Mutations in a minibinder designed against the repressor AseR

AseR is a bacterial helix-turn-helix transcriptional repressor. The site considered here is largely helical, with hydrophobic side chains flanked by charged ones. All changes in binding come from a computational model that judges predicted structures, and nothing is measured.

Target sequence: MDELLSLFKALSDETRLRIVKLLENGELCVCHLVAAVNMSQPKVSFHLKALKEAGLVKDRREGKWMHYRLNESDLFKRLLFLSIADRVTEEEMADDRRRLEAFMASRAEELPDVSAGCCAGA

Starting binder, 68 residues: SSRRNAYLILYYFLIGDRERAERLARRVIEREGGYSEEETEKIIEAAYELAKGMDIEKVRRAIEALSQ

Initially, the binder's first three helices cover target Leu75, Phe76, Leu79 and Leu82. Binder Arg3, Glu32 and Lys58 form salt bridges with target Glu72, Arg78 and Asp86, respectively. Each round mutates the current lead, which at first is the starting binder.

Round 1 changes aspartate 55 to histidine, which is predicted to be tolerated but brings no gain. Neither residue makes a lasting target contact from this loop position, and the lead is unchanged.

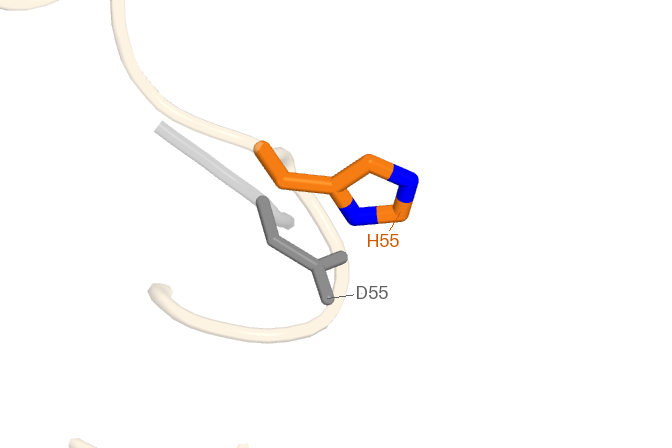
Aspartate 55 to histidine, with the old side chain gray and the new one orange; target residues, otherwise blue, are too distant to appear. Throughout, dashed lines are the polar contacts of just the one model drawn; only those that persist from model to model count as bonds in the text.

Round 2 mutates leucine 10 to lysine and glutamate 32 to aspartate, and scores far below the lead. Leu10, in helix 1, rests on target Leu79, while Glu32, in helix 2, reaches target Asp74, Arg78 and the Leu75 backbone. The variant cannot be placed reliably on the target. Charge beside a hydrophobic residue or a shortened acidic side chain could be responsible.

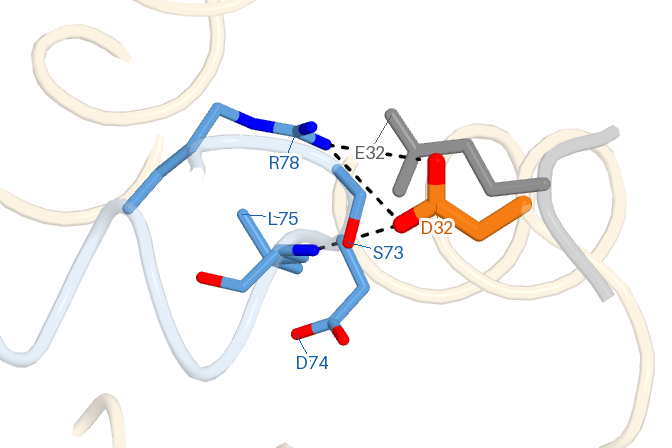
Glutamate 32 to aspartate, with target Asp74, Leu75 and Arg78.

In round 3, alanine 6 to methionine and leucine 50 to histidine give what is expected to be a much weaker binder. Ala6, in helix 1, grazes target Leu75, Arg78, Leu79 and Leu82, and Leu50, in helix 3, meets target Leu79 and Ser83. No dependable complex emerges, perhaps because methionine fits poorly or histidine is too polar for its surroundings.

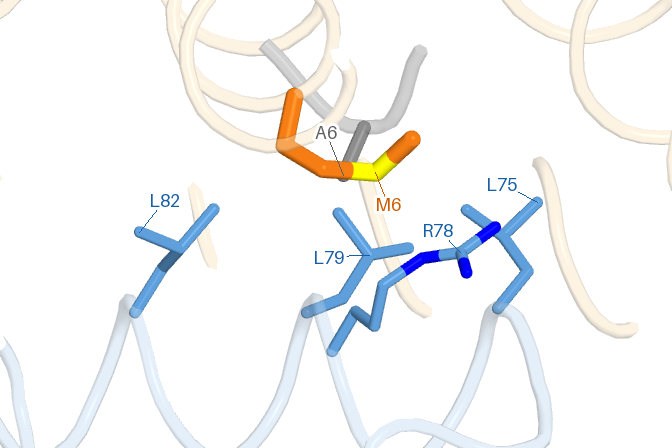
Alanine 6 to methionine, with target Leu75, Arg78, Leu79 and Leu82.

Round 4 combines tyrosine 7 to tryptophan, alanine 25 to valine, glutamate 32 to glycine and tyrosine 35 to glutamate, and underperforms badly in silico. In the lead, Tyr7 touches target Leu82, Ala25 lies near target Leu75, and the loop residue Tyr35 hydrogen-bonds to target Asp74. The variant's binding mode is uncertain. Glycine cannot form the salt bridge and Glu35 may repel target Asp74, but the effects are inseparable.

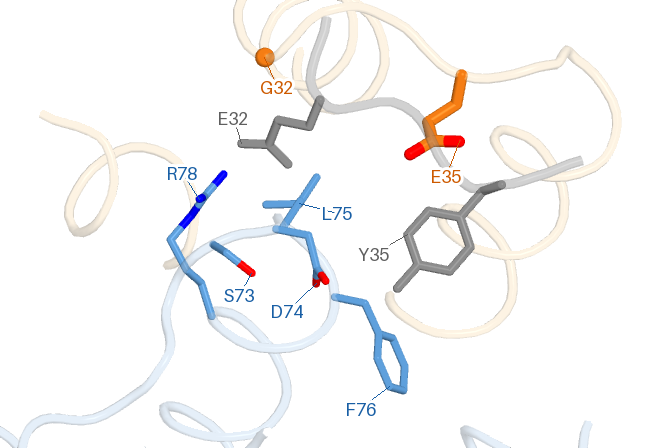
Glutamate 32 to glycine and tyrosine 35 to glutamate, with target Asp74, Leu75, Phe76 and Arg78.

Round 5 pairs aspartate 55 to histidine with lysine 58 to arginine, and the modelled interface improves. Arg58, in helix 4, keeps the salt bridge to target Asp86 and adds a hydrogen bond to its backbone. His55 now also touches and hydrogen-bonds to that aspartate. Because histidine alone was neutral, the gain probably needs arginine, alone or in partnership. Both mutations enter the lead.

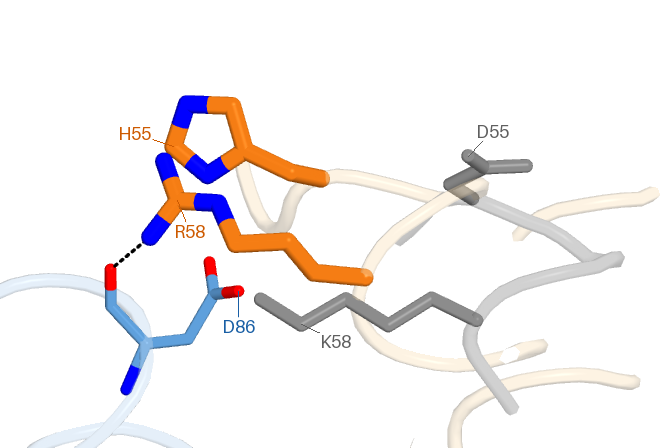
Lysine 58 to arginine and aspartate 55 to histidine, with target Asp86.

In round 6, arginine 3 to glutamate is predicted to be severely damaging. Arg3, in helix 1, pairs with target Glu72 and hydrogen-bonds to the backbone of target Glu24. The replacement puts a negative charge beside target Glu72, probably turning attraction into repulsion. Binder Ile9 also loses contact with target Leu79.

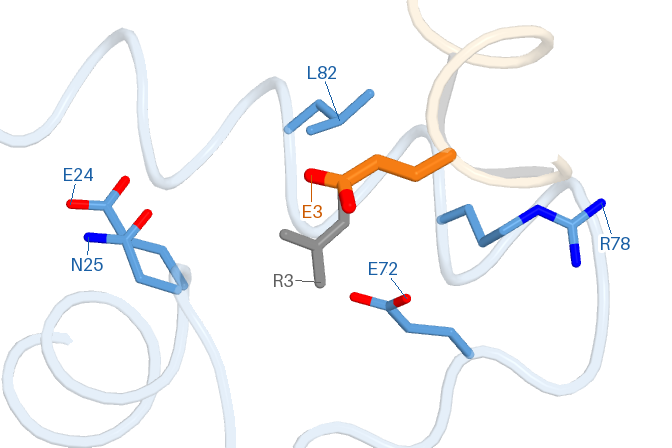
Arginine 3 to glutamate, with target Glu24, Glu72, Arg78 and Leu82.

Round 7 introduces leucine 10 to alanine, alanine 25 to asparagine, tyrosine 35 to histidine and alanine 47 to valine, and scores far below the current lead. There, binder Leu10 and Ala47 both touch target Leu79, while the other two positions make only marginal contact. The variant has no trustworthy placement. Shrinking one neighbour of Leu79 and enlarging another may spoil the fit.

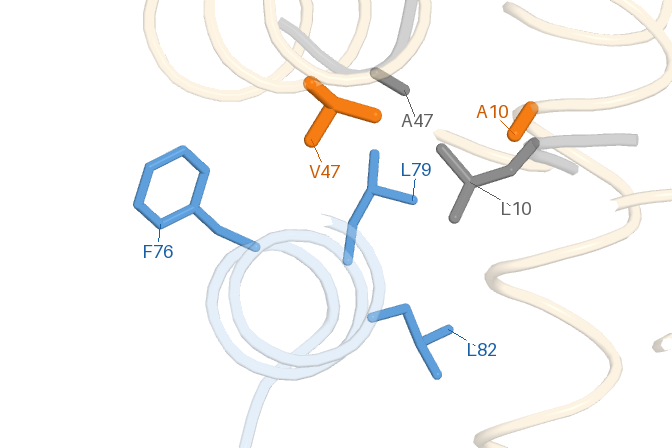
Alanine 47 to valine and leucine 10 to alanine, with target Phe76, Leu79 and Leu82.

With tyrosine 48 to leucine and methionine 54 to alanine in round 8, the modelled interface deteriorates sharply. The loop residue Met54 lies against target Ser83 and Asp86, whereas Tyr48, in helix 3, has no persistent target contact. No reliable complex results, possibly through lost methionine packing or a disturbed binder fold.

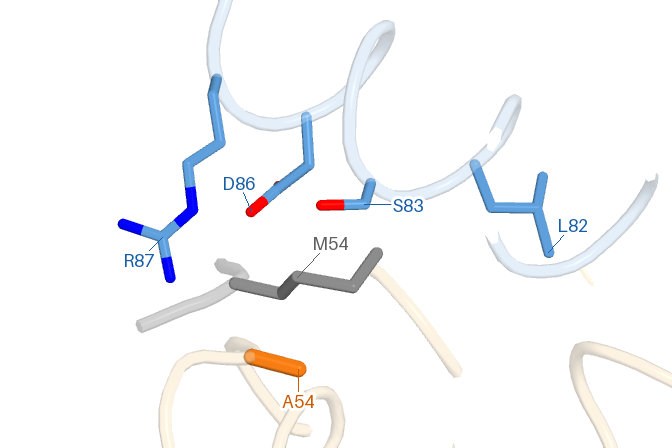
Methionine 54 to alanine, with target Leu82, Ser83, Asp86 and Arg87.

Round 9, tyrosine 35 to phenylalanine with alanine 47 to serine, scores about level with the lead. Phe35 sits more closely against target Asp74 than the tyrosine does, while Ser47 retains little of alanine's contact with target Leu79. Binder Ser2 also loses its hydrogen bond to target Arg78. These shifts may offset each other, and neither mutation is kept.

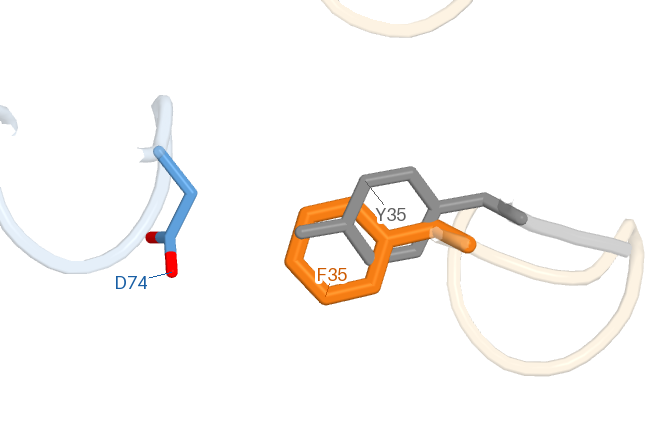
Tyrosine 35 to phenylalanine, with target Asp74.

Round 10 changes tyrosine 7 to phenylalanine, and the variant is expected to be a weaker binder. Either ring reaches target Leu82 from helix 1, but binder Arg3 loses its salt bridge, and Ser2 and Ala6 lose interactions with target Arg78. The hydroxyl may help position this end of the helix, although no direct contact explains how.

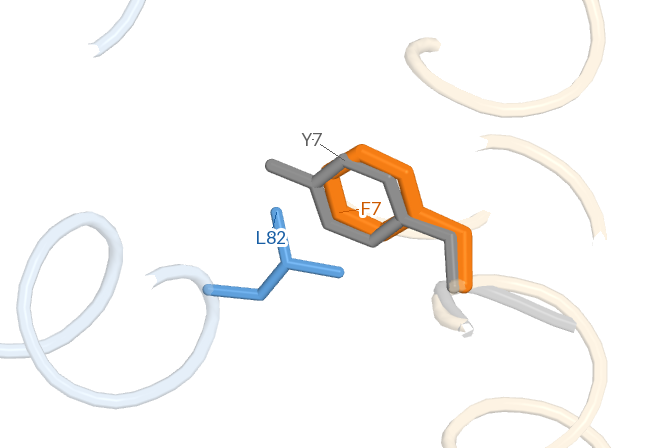
Tyrosine 7 to phenylalanine, with target Leu82.

In round 11, histidine 55 to asparagine is predicted to be tolerated, without displacing the lead. Asn55 keeps only the backbone hydrogen bond to target Asp86, suggesting that histidine's additional contacts contribute little.

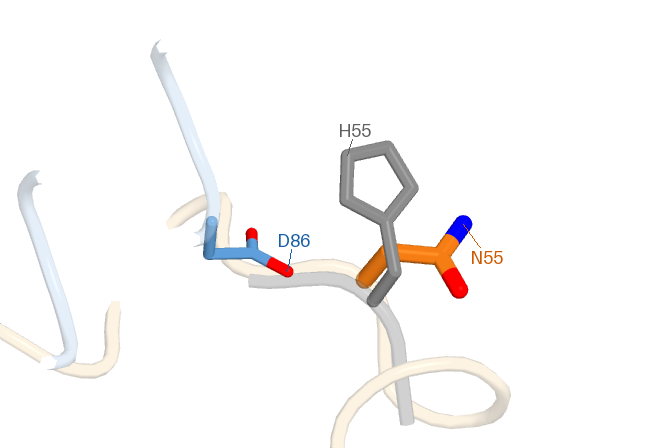
Histidine 55 to asparagine, with target Asp86.

Round 12 mutates glutamate 32 to leucine and greatly underperforms in silico. Leucine can neither pair with target Arg78 nor reproduce the hydrogen bond to the target Leu75 backbone, and the binder finds no convincing position. This single mutation suggests that losing Glu32 could suffice to explain rounds 2 and 4.

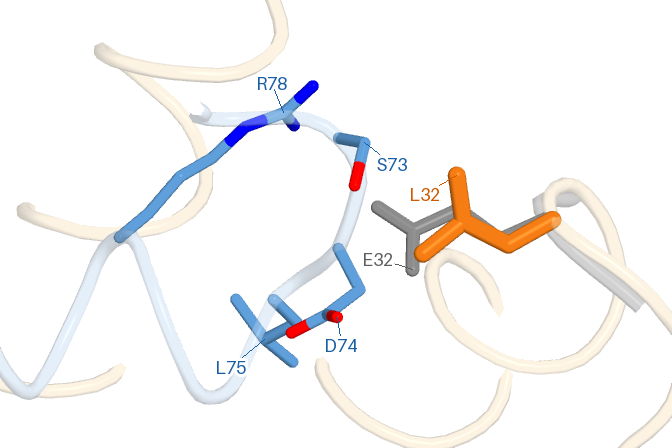
Glutamate 32 to leucine, with target Asp74, Leu75 and Arg78.

Round 13 joins alanine 6 to glutamate with leucine 10 to tyrosine, and scores above the current lead. Glu6 forms a salt bridge with target Arg78 and touches target Leu75, Leu79 and Leu82. Tyr10 preserves packing against target Leu79 and adds a hydrogen bond to its backbone, which a leucine side chain cannot do. Binder Ser2 loses contact with target Arg78, as does Leu50 with target Leu79. Both mutations are carried forward.

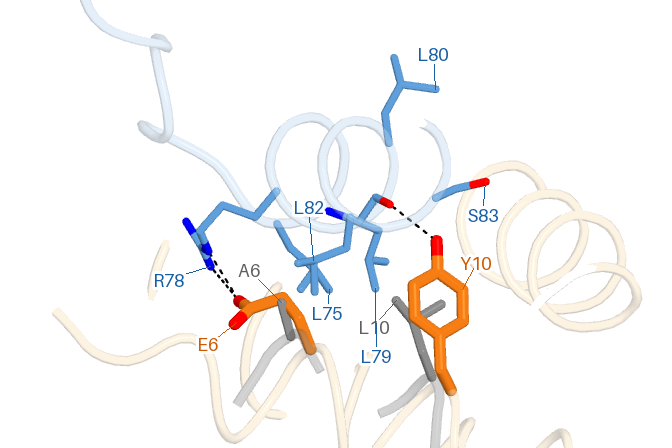
Alanine 6 to glutamate and leucine 10 to tyrosine, with target Leu75, Arg78, Leu79 and Leu82.

In round 14, leucine 14 to methionine, glutamate 45 to arginine, alanine 46 to valine and isoleucine 63 to valine are together predicted to be advantageous. Of these positions, only 46, in helix 3, consistently touches the target, meeting Phe76 before and after. Valine may cover that ring more fully, but indirect effects of the others cannot be excluded. All four join the lead.

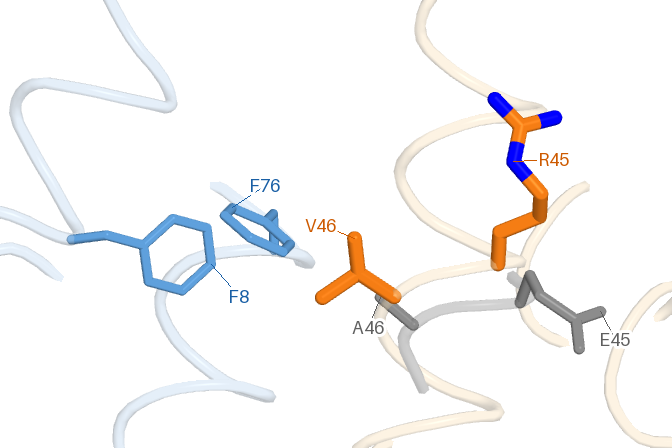
Alanine 46 to valine and glutamate 45 to arginine, with target Phe8 and Phe76.

Round 15 returns glutamate 6 to alanine and outperforms the lead in silico. Ala6 gives up the salt bridge but still touches target Arg78 and Leu79, while binder Ser2 and Asn5 gain hydrogen bonds to that arginine. The small side chain may let its neighbours settle better, and the result suggests that Tyr10 drove the gain in round 13. Alanine is retained.

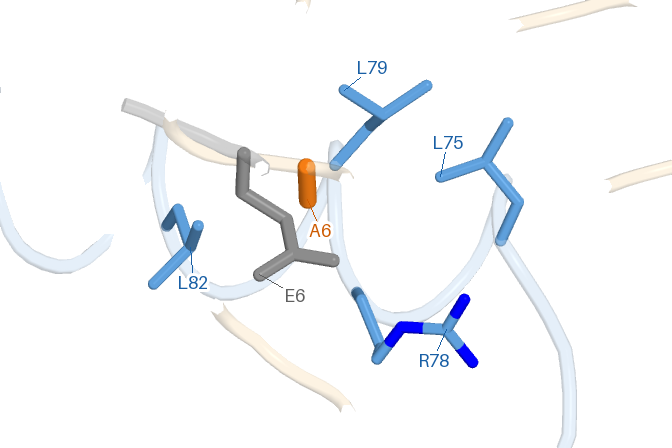
Glutamate 6 to alanine, with target Leu75, Arg78, Leu79 and Leu82.

Round 16 changes tyrosine 10 to arginine and glutamate 32 to lysine, and the modelled interface deteriorates greatly. No credible complex is predicted. Plausibly, arginine suits the hydrophobic target Leu79 less well than the aromatic ring, and lysine repels target Arg78 where glutamate attracts it.

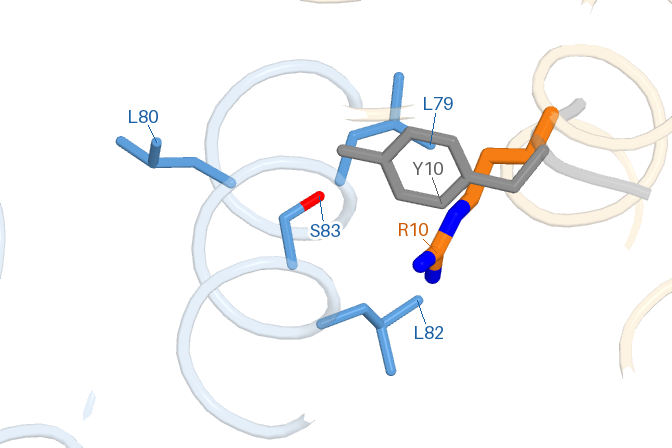
Tyrosine 10 to arginine, with target Leu79, Leu80, Leu82 and Ser83.

The best design is that of round 15, which is expected to be a much stronger binder than the start. It differs by Tyr10, Met14, Arg45, Val46, His55, Arg58 and Val63.

Final sequence: SSRRNAYLIYYYFMIGDRERAERLARRVIEREGGYSEEETEKIIRVAYELAKGMHIERVRRAVEALSQ

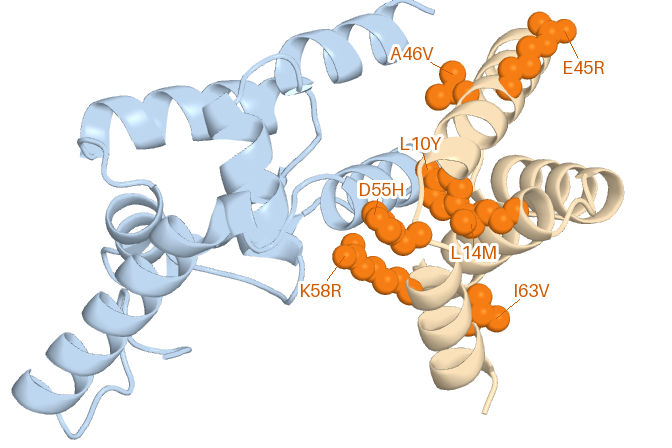
The final complex, with the target pale blue, the binder pale orange and side chains that differ from the start as orange spheres.

The predictions favor a binder that covers the target's hydrophobic residues: Ile9, Val28 and Ile29 on target Leu75, Ile43 and Val46 on target Phe76, and tyrosines 7 and 10 on target Leu82 and Leu79. Around this patch they favor complementary charges, with Arg3 facing target Glu72, Glu32 facing target Arg78 and Arg58 facing target Asp86. Alanine is preferred at binder position 6, while position 55 accepts either histidine or asparagine. They argue against reversing the charge at position 3, replacing Glu32 or removing the Tyr7 hydroxyl. Less certainly, since the evidence comes from combined mutations, they disfavor a positive or very small side chain at position 10 and the loss of hydrophobic bulk at positions 50 and 54.